User: The target is a metallo-beta-lactamase domain-containing protein from Micrococcales: MSRALETIVQQVHLPAGMAGPDKLSFDVRCFVLPIAEGIVLIDTGLAGSIVEIELALDRVGAGWSDVSDVVLTHSHPDHVGGLDDVLSRTTGVAVWAGDGESDAVVPGGLLQPASDGQQIRGLRVIRTPGHTEGHLSLMLEDEGLMFVGDTVGVMDGTMVRPPAPFTADPAEAERSLWKIADMSPDRMVFSHGAELRDAGSRLLALLEEPSVAP

The starting design is a 74-residue minibinder: MSESEREEERRELREFIREQLEKIRDLVERFAELVEEFLGSPSEELLRKSKDYIKAISIALDALEAIIEALARQ

Predicted structure:
């Protein structure tokens, strides 16, 4: 990686009947991104992530006082699960999410709405709704790197759409994927699954397949 | 569900249990190192880190319990 991006990975195993009729086995990823003015956290993972986030901060020579911003791609539990812990370790941190994500995530009005095209510490906000109403992606333009949240993920080395039960508006999600594809990012990192080579070409191939949507 | 699908599900659940136990072991080992450091030189920072590991271990144990219960319901 050209920037010292740290990825926190948590494994999830949900037996059949717990989140639906089928079992689910996947990872959850969140990121520690060094910037000129400190550290941006992109999502906070599942509960218990705080110990791994702190280790990632240590690896880049940083501490909790260096964290200036938390950007939430959306408010599903596997993205906000460490947020309370992060807030208890930091002072004056700005918490960003797209309009439409729940205020219950950040009590006391700390949640700041992030607008399409807005710059947060050199990351450009890209509104990519569909998976959730307020879902956002982030573009680090000087590196051609896009954080795509749950717009797509990777299962067994293959780029896939998120499972249908977890997507609020599949038609809008599809439009957001075309928006990402039109931006032609050099690299994409996912909230579920490892980074793939040629992610842009793989996204275009996925979009040209018939959708299994509703 | 066919018998071979049930056998595969049981195998996968046992692998999940093994993975979760490895995670718990790693957390406990890191926690034990922090506690020894704390006992040698108490500080608010080491206390906070130790509490973070206690919570992480508790969460991992809850996840393990859920997987074991799923296996028992087969």
């Amino acid at each position: 990686m050209s920037r010292a991006l740290e990825t926190i990975v948590q494994q999830v195993h949900l037996p059949a009947g717990m989140a639906g009729p089928d079992k689910l086995s996947f990872d959850v990823r969140c990121f520690v991104l060094p910037i000129a003015e400190g550290i941006v956290l992109i999502d906070t993972g599942l509960a218990g992530s705080i110990v791994e986030i702190e280790l990632a901060l240590d690896r880049v020579g940083a501490g909790w006082s260096d964290v200036s911003d938390v950007v939430l791609t959306h408010s599903h539990p596997d993205h906000v699960g460490g947020l309370d812990d992060v807030l208890s370790r930091t002072t004056g941190v700005a918490v960003w999410a797209g309009d439409g994500e729940s205020d219950a995530v950040v009590p006391g009005g700390l949640l700041q709405p992030a607008s399409d095209g807005q710059q947060i510490r050199g990351l450009r906000v890209i509104r990519t709704p569909g998976h959730t109403e307020g879902h956002l992606s982030l573009m680090l333009e000087d590196e051609g790197l896009m954080f795509v949240g749950d717009t797509v993920g990777v299962m067994d080395g293959t780029m896939v759409r998120p499972p249908a039960p977890f997507t609020a508006d599949p038609a809008e999600a599809e439009r957001s994927l075309w928006k990402i594809a039109d931006m032609s990012p050099d690299r994409m990192v996912f909230s579920h699954g490892a980074e793939l080579r040629d992610a842009g070409s793989r996204l275009l191939a996925l979009l040209e397949e018939p959708s299994v949507a509703p | 569900m066919s018998e071979s699908e049930r056998e595969e599900e049981r195998r996968e659940l046992r692998e999940f249990i093994r993975e979760q136990l490895e995670k718990i072991r790693d957390l406990v080992e890191r926690f034990a190192e922090l506690v020894e450091e704390f006992l040698g030189s108490p500080s608010e920072e080491l206390l906070r880190k130790s509490k973070d590991y206690i919570k992480a271990i508790s969460i991992a144990l809850d996840a393990l319990e859920a997987i074991i219960e799923a296996l028992a319901r087969q």

Where do they meet?

Expert: The structures and binding outcomes here are all computed predictions, not measurements. In binder helix 1, E12 pairs with target K23, F16 rests on target H13 and S25, E19 hydrogen-bonds to target H13, and R30 pairs with target E52. Helix 2 covers target A47, I50 and V51, forms salt bridges with target E54, D85 and R89, and reaches target P15 through A70.

User: Does the first step, K55H, cost us anything in binding?

Expert: Yes, predicted binding falls sharply. Binder K55, in helix 2, forms a salt bridge with target D85, whereas the variant has no reliable placement. Histidine is shorter and mostly neutral, so it probably cannot maintain that pairing. The starting design remains the current lead.

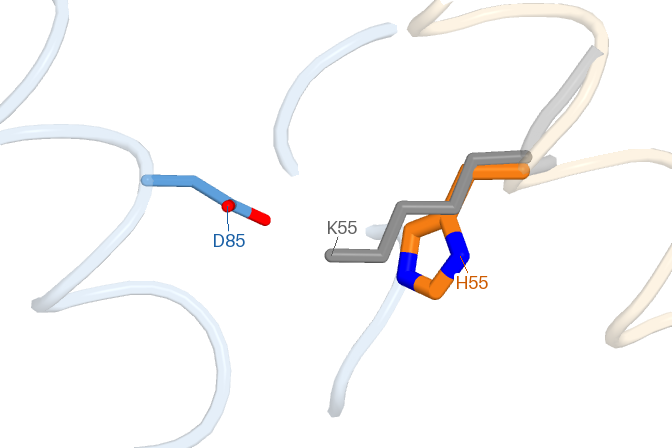
K55H beside target D85, with the old side chain gray, the new one orange and the target blue. These views use one predicted model apiece and draw its polar contacts as dashes; a bond that most other predictions lack is treated as absent in the text.

User: Would F16D with A66M be worth keeping?

Expert: Yes, predicted binding improves, and both edits enter the current lead. Binder D16 gives up phenylalanine's contact with target S25 but stays against target H13, adding a hydrogen bond to it and a salt bridge to target K23. In helix 2, A66 only grazes target M18, while the longer M66 lies against target P15 and M18. Binder L13 and I67 also gain contacts with target K23 and H13, respectively. Either the polar pairing or the nonpolar packing could explain the gain.

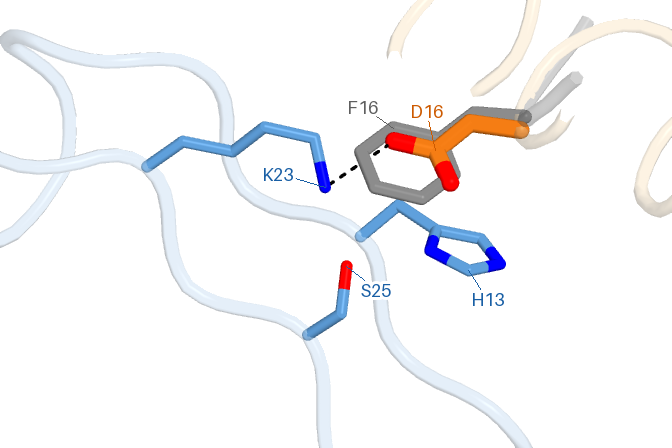
F16D with target H13, K23 and S25.

User: Does R30S with K55H weaken or strengthen binding?

Expert: It greatly weakens predicted binding, so neither edit is kept. Binder R30 and K55 pair with target E52 and D85, and without them no dependable complex emerges. K55H is already damaging alone in the starting design, so the effect of the short, neutral serine is unclear.

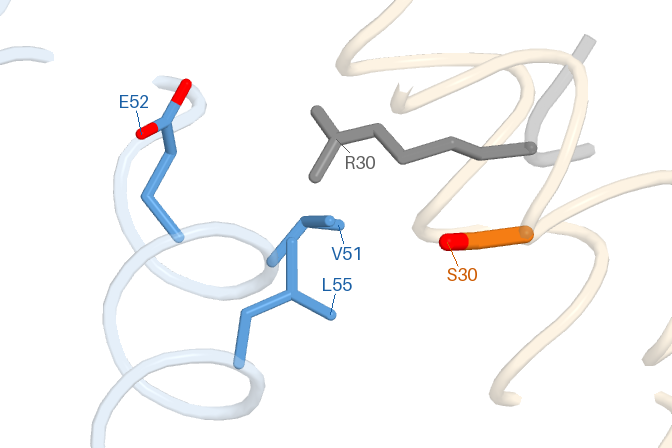
R30S with target V51, E52 and L55.

User: Would you expect Y53M to loosen the binder's hold?

Expert: Yes, the modelled hold loosens greatly, and Y53 stays. This helix 2 tyrosine rests against target V51, while the methionine variant cannot be placed with confidence. A flexible chain may be a poor substitute for the broad, rigid ring.

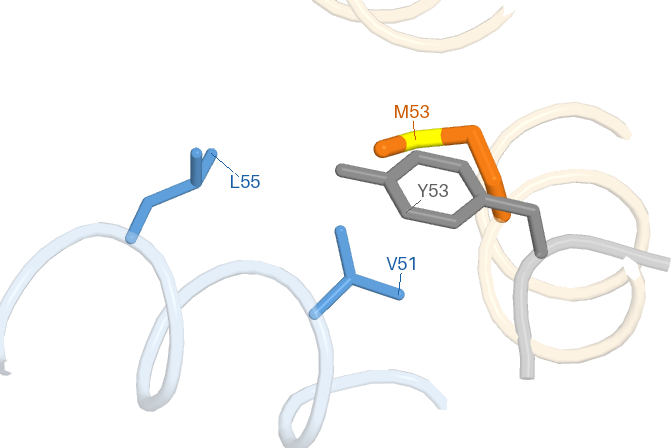
Y53M with target V51 and L55.

User: Is there a binding cost to D16E?

Expert: Yes, a large predicted one, so D16 stays. The aspartate engages target H13 and K23, but glutamate leaves the binding arrangement uncertain. With the charge unchanged, the extra methylene may push the carboxylate out of position.

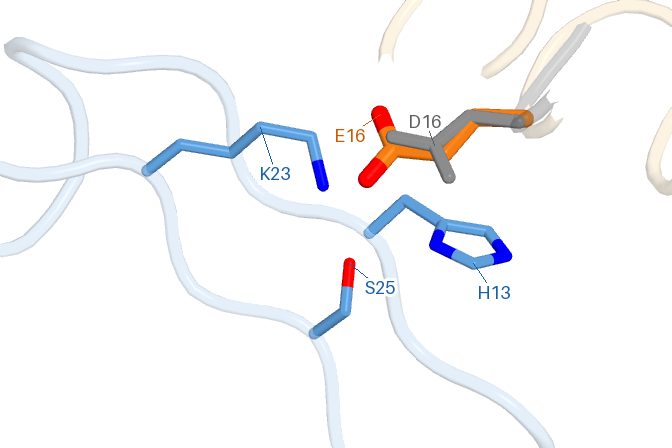
D16E laid onto the earlier design's pose, with target H13, K23 and S25.

User: If D52R were adopted, would it be worth keeping?

Expert: No, computed binding declines steeply. Binder D52, in helix 2, touches target I50 and pairs with target R89, although it also sits near the like charge of target E54. The variant finds no convincing fit, possibly because arginine is bulky and would repel target R89.

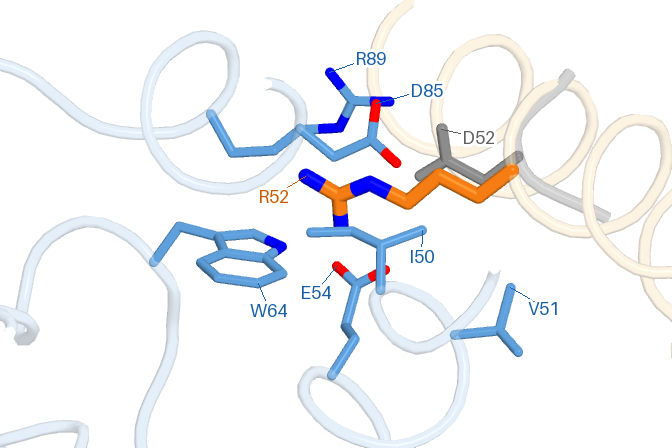
D52R laid onto the earlier design's pose, with target residues including I50, E54 and R89.

User: Does I59L weaken or strengthen binding?

Expert: Neither; predicted binding is about steady. Both side chains reach from helix 2 to target A47, suggesting that this nonpolar contact accepts either shape. The current lead keeps I59.

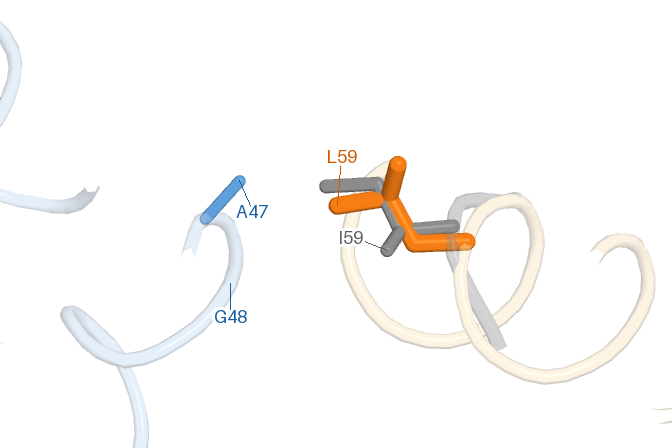
I59L with target A47 and G48.

User: Would you expect D16F with R48Q to loosen the hold?

Expert: Yes, it is predicted to loosen severely, and both edits are dropped. They remove the charges behind two salt bridges: binder D16 to target K23, and binder R48, in helix 2, to target E54. R48 also lies against target R89, but any relief of that repulsion seems insufficient. The variant's contacts are uncertain, and neither edit can be blamed alone.

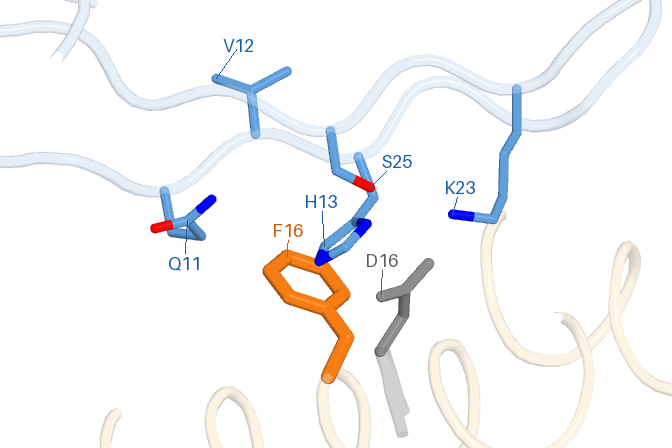
D16F with target Q11, V12, H13, K23 and S25.

User: Does D52L cost us anything?

Expert: Yes, much of the predicted binding is lost, so binder D52 stays. Leucine could in principle suit target I50, but it cannot pair with target R89, and no trustworthy placement results. Together with D52R, this suggests that the carboxylate matters here.

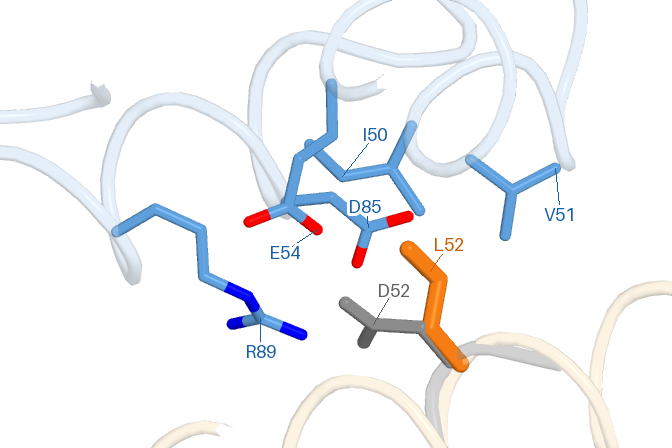
D52L laid onto the earlier design's pose, with target residues including I50, E54 and R89.

User: Would L13Y be worth adopting?

Expert: Yes, modelled binding improves, and it joins the current lead. In helix 1, L13 contacts target K23. Binder Y13 keeps that contact, reaches target P15 and hydrogen-bonds to the backbone of target A16. Tyrosine probably suits this loop because it offers a ring for the proline and a hydroxyl for the backbone.

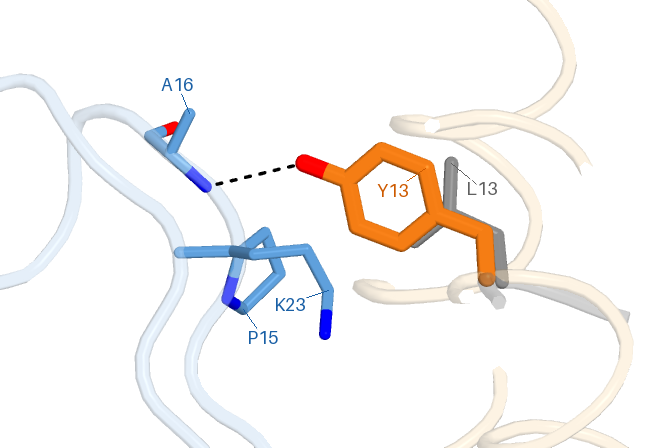
L13Y with target P15, A16 and K23.

User: Does K23Y on the binder weaken or strengthen binding?

Expert: It strengthens predicted binding and is carried forward. Binder K23, in helix 1, has no lasting contact with the target, whereas Y23 lies against target E52 and hydrogen-bonds to it. Lysine might seem the natural partner for glutamate, but the stiffer ring may hold its polar tip in place better.

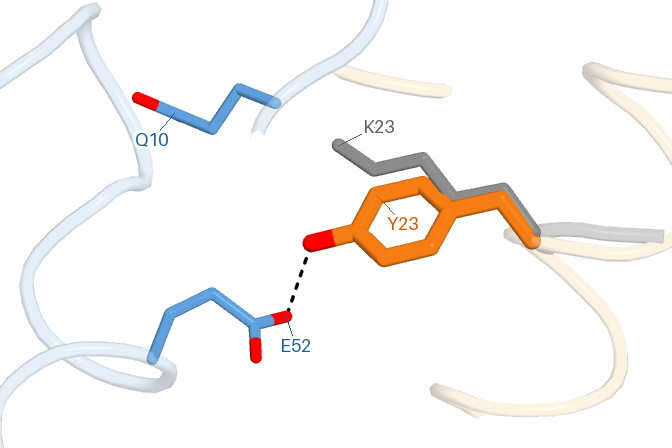
Binder K23Y with target Q10 and E52.

User: Would D16N with E19R loosen the hold?

Expert: Yes, the computed hold is far looser, so neither edit is kept. Binder N16 still touches target H13 and hydrogen-bonds to target H13 and S25, but lacks the salt bridge to target K23, which now pairs with binder E12. Binder E19 contacts target Q11 and H13, while R19 has no consistent partner. Losing either acid could contribute, and this step does not separate them.

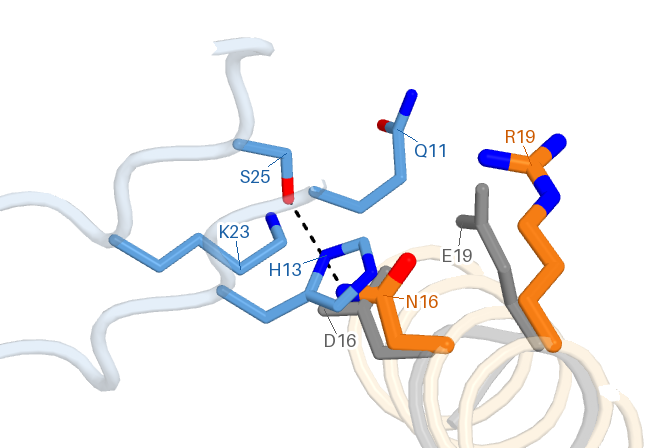
D16N and E19R with target Q11, H13, K23 and S25.

User: Do we give up any binding with D16F and R30M?

Expert: Yes, predicted binding drops heavily, and the current lead stands. Binder F16 rests on target H13, K23 and S25 without aspartate's hydrogen bond or salt bridge. Binder M30 keeps arginine's contact with target L55 but cannot pair with target E52. Binder E19, Y23 and I67 also lose packing. New salt bridges from binder E9 and E12 to target K23 apparently do not make up for these combined losses.

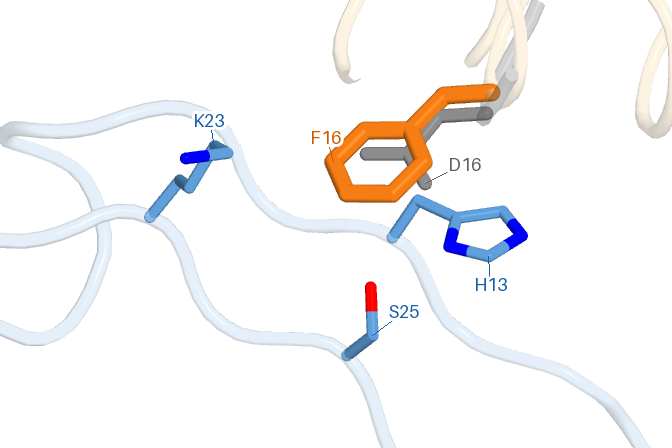
D16F with target H13, K23 and S25.

User: If K49I were adopted, would it earn its place?

Expert: No, expected binding declines sharply. In helix 2, lysine and isoleucine both touch target E54, but with the edit the binder shifts. Its R48 loses the salt bridge to target E54, and its Y23 loses packing against target E52. A branched, nonpolar residue may fit poorly beside the acid, though the local contact alone does not explain the drop.

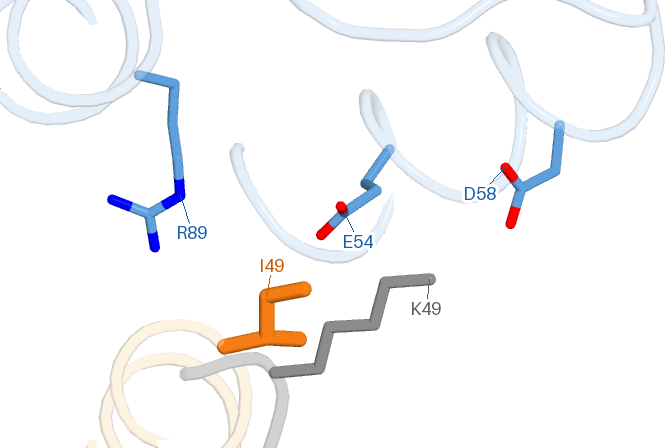
K49I with target E54, D58 and R89.

User: Does E19Y weaken or strengthen binding?

Expert: Neither; modelled binding barely changes, and E19 stays. Binder Y19 keeps the contact with target Q11 but loses the hydrogen bond to target H13, which suggests that this bond is dispensable.

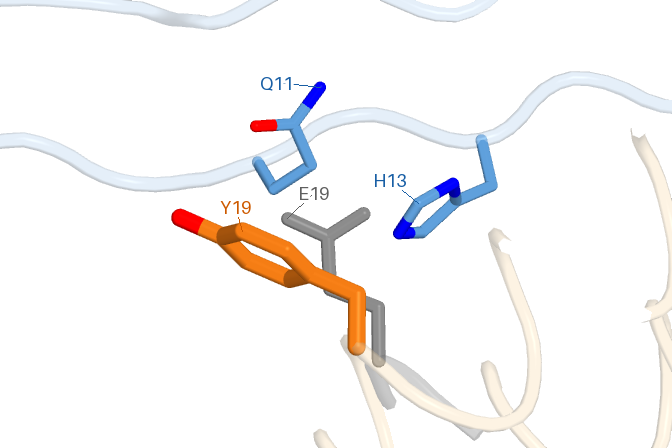
E19Y with target Q11 and H13.

User: Which design is best overall?

Expert: The one carrying L13Y, F16D, K23Y and A66M, predicted to bind far better than the start: MSESEREEERREYREDIREQLEYIRDLVERFAELVEEFLGSPSEELLRKSKDYIKAISIALDALEMIIEALARQ

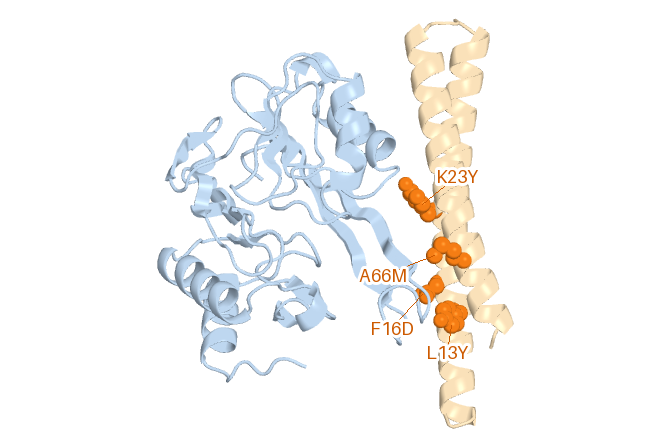
The whole final complex, with the target pale blue, the binder pale orange and the side chains that differ from the start as orange spheres.

User: What does this target want from a binder?

Expert: On helix 1, the predictions favor tyrosines that both pack and hydrogen-bond: Y13 at target P15 and A16, and Y23 at target E52. They also favor a short acid, D16, at target H13 and K23. On helix 2, they favor K49 beside target E54, D52 paired with target R89, K55 paired with target D85, and aromatic Y53 on target V51. Positive R30 near target E52 and nonpolar M66 against target P15 and M18 look useful, though neither position is tested alone.

Binder positions 19 and 59 tolerate tyrosine and leucine, respectively. The predictions argue against lengthening the acid at binder position 16, replacing the ring at 53 with a flexible chain, or giving up the charges at 49, 52 and 55.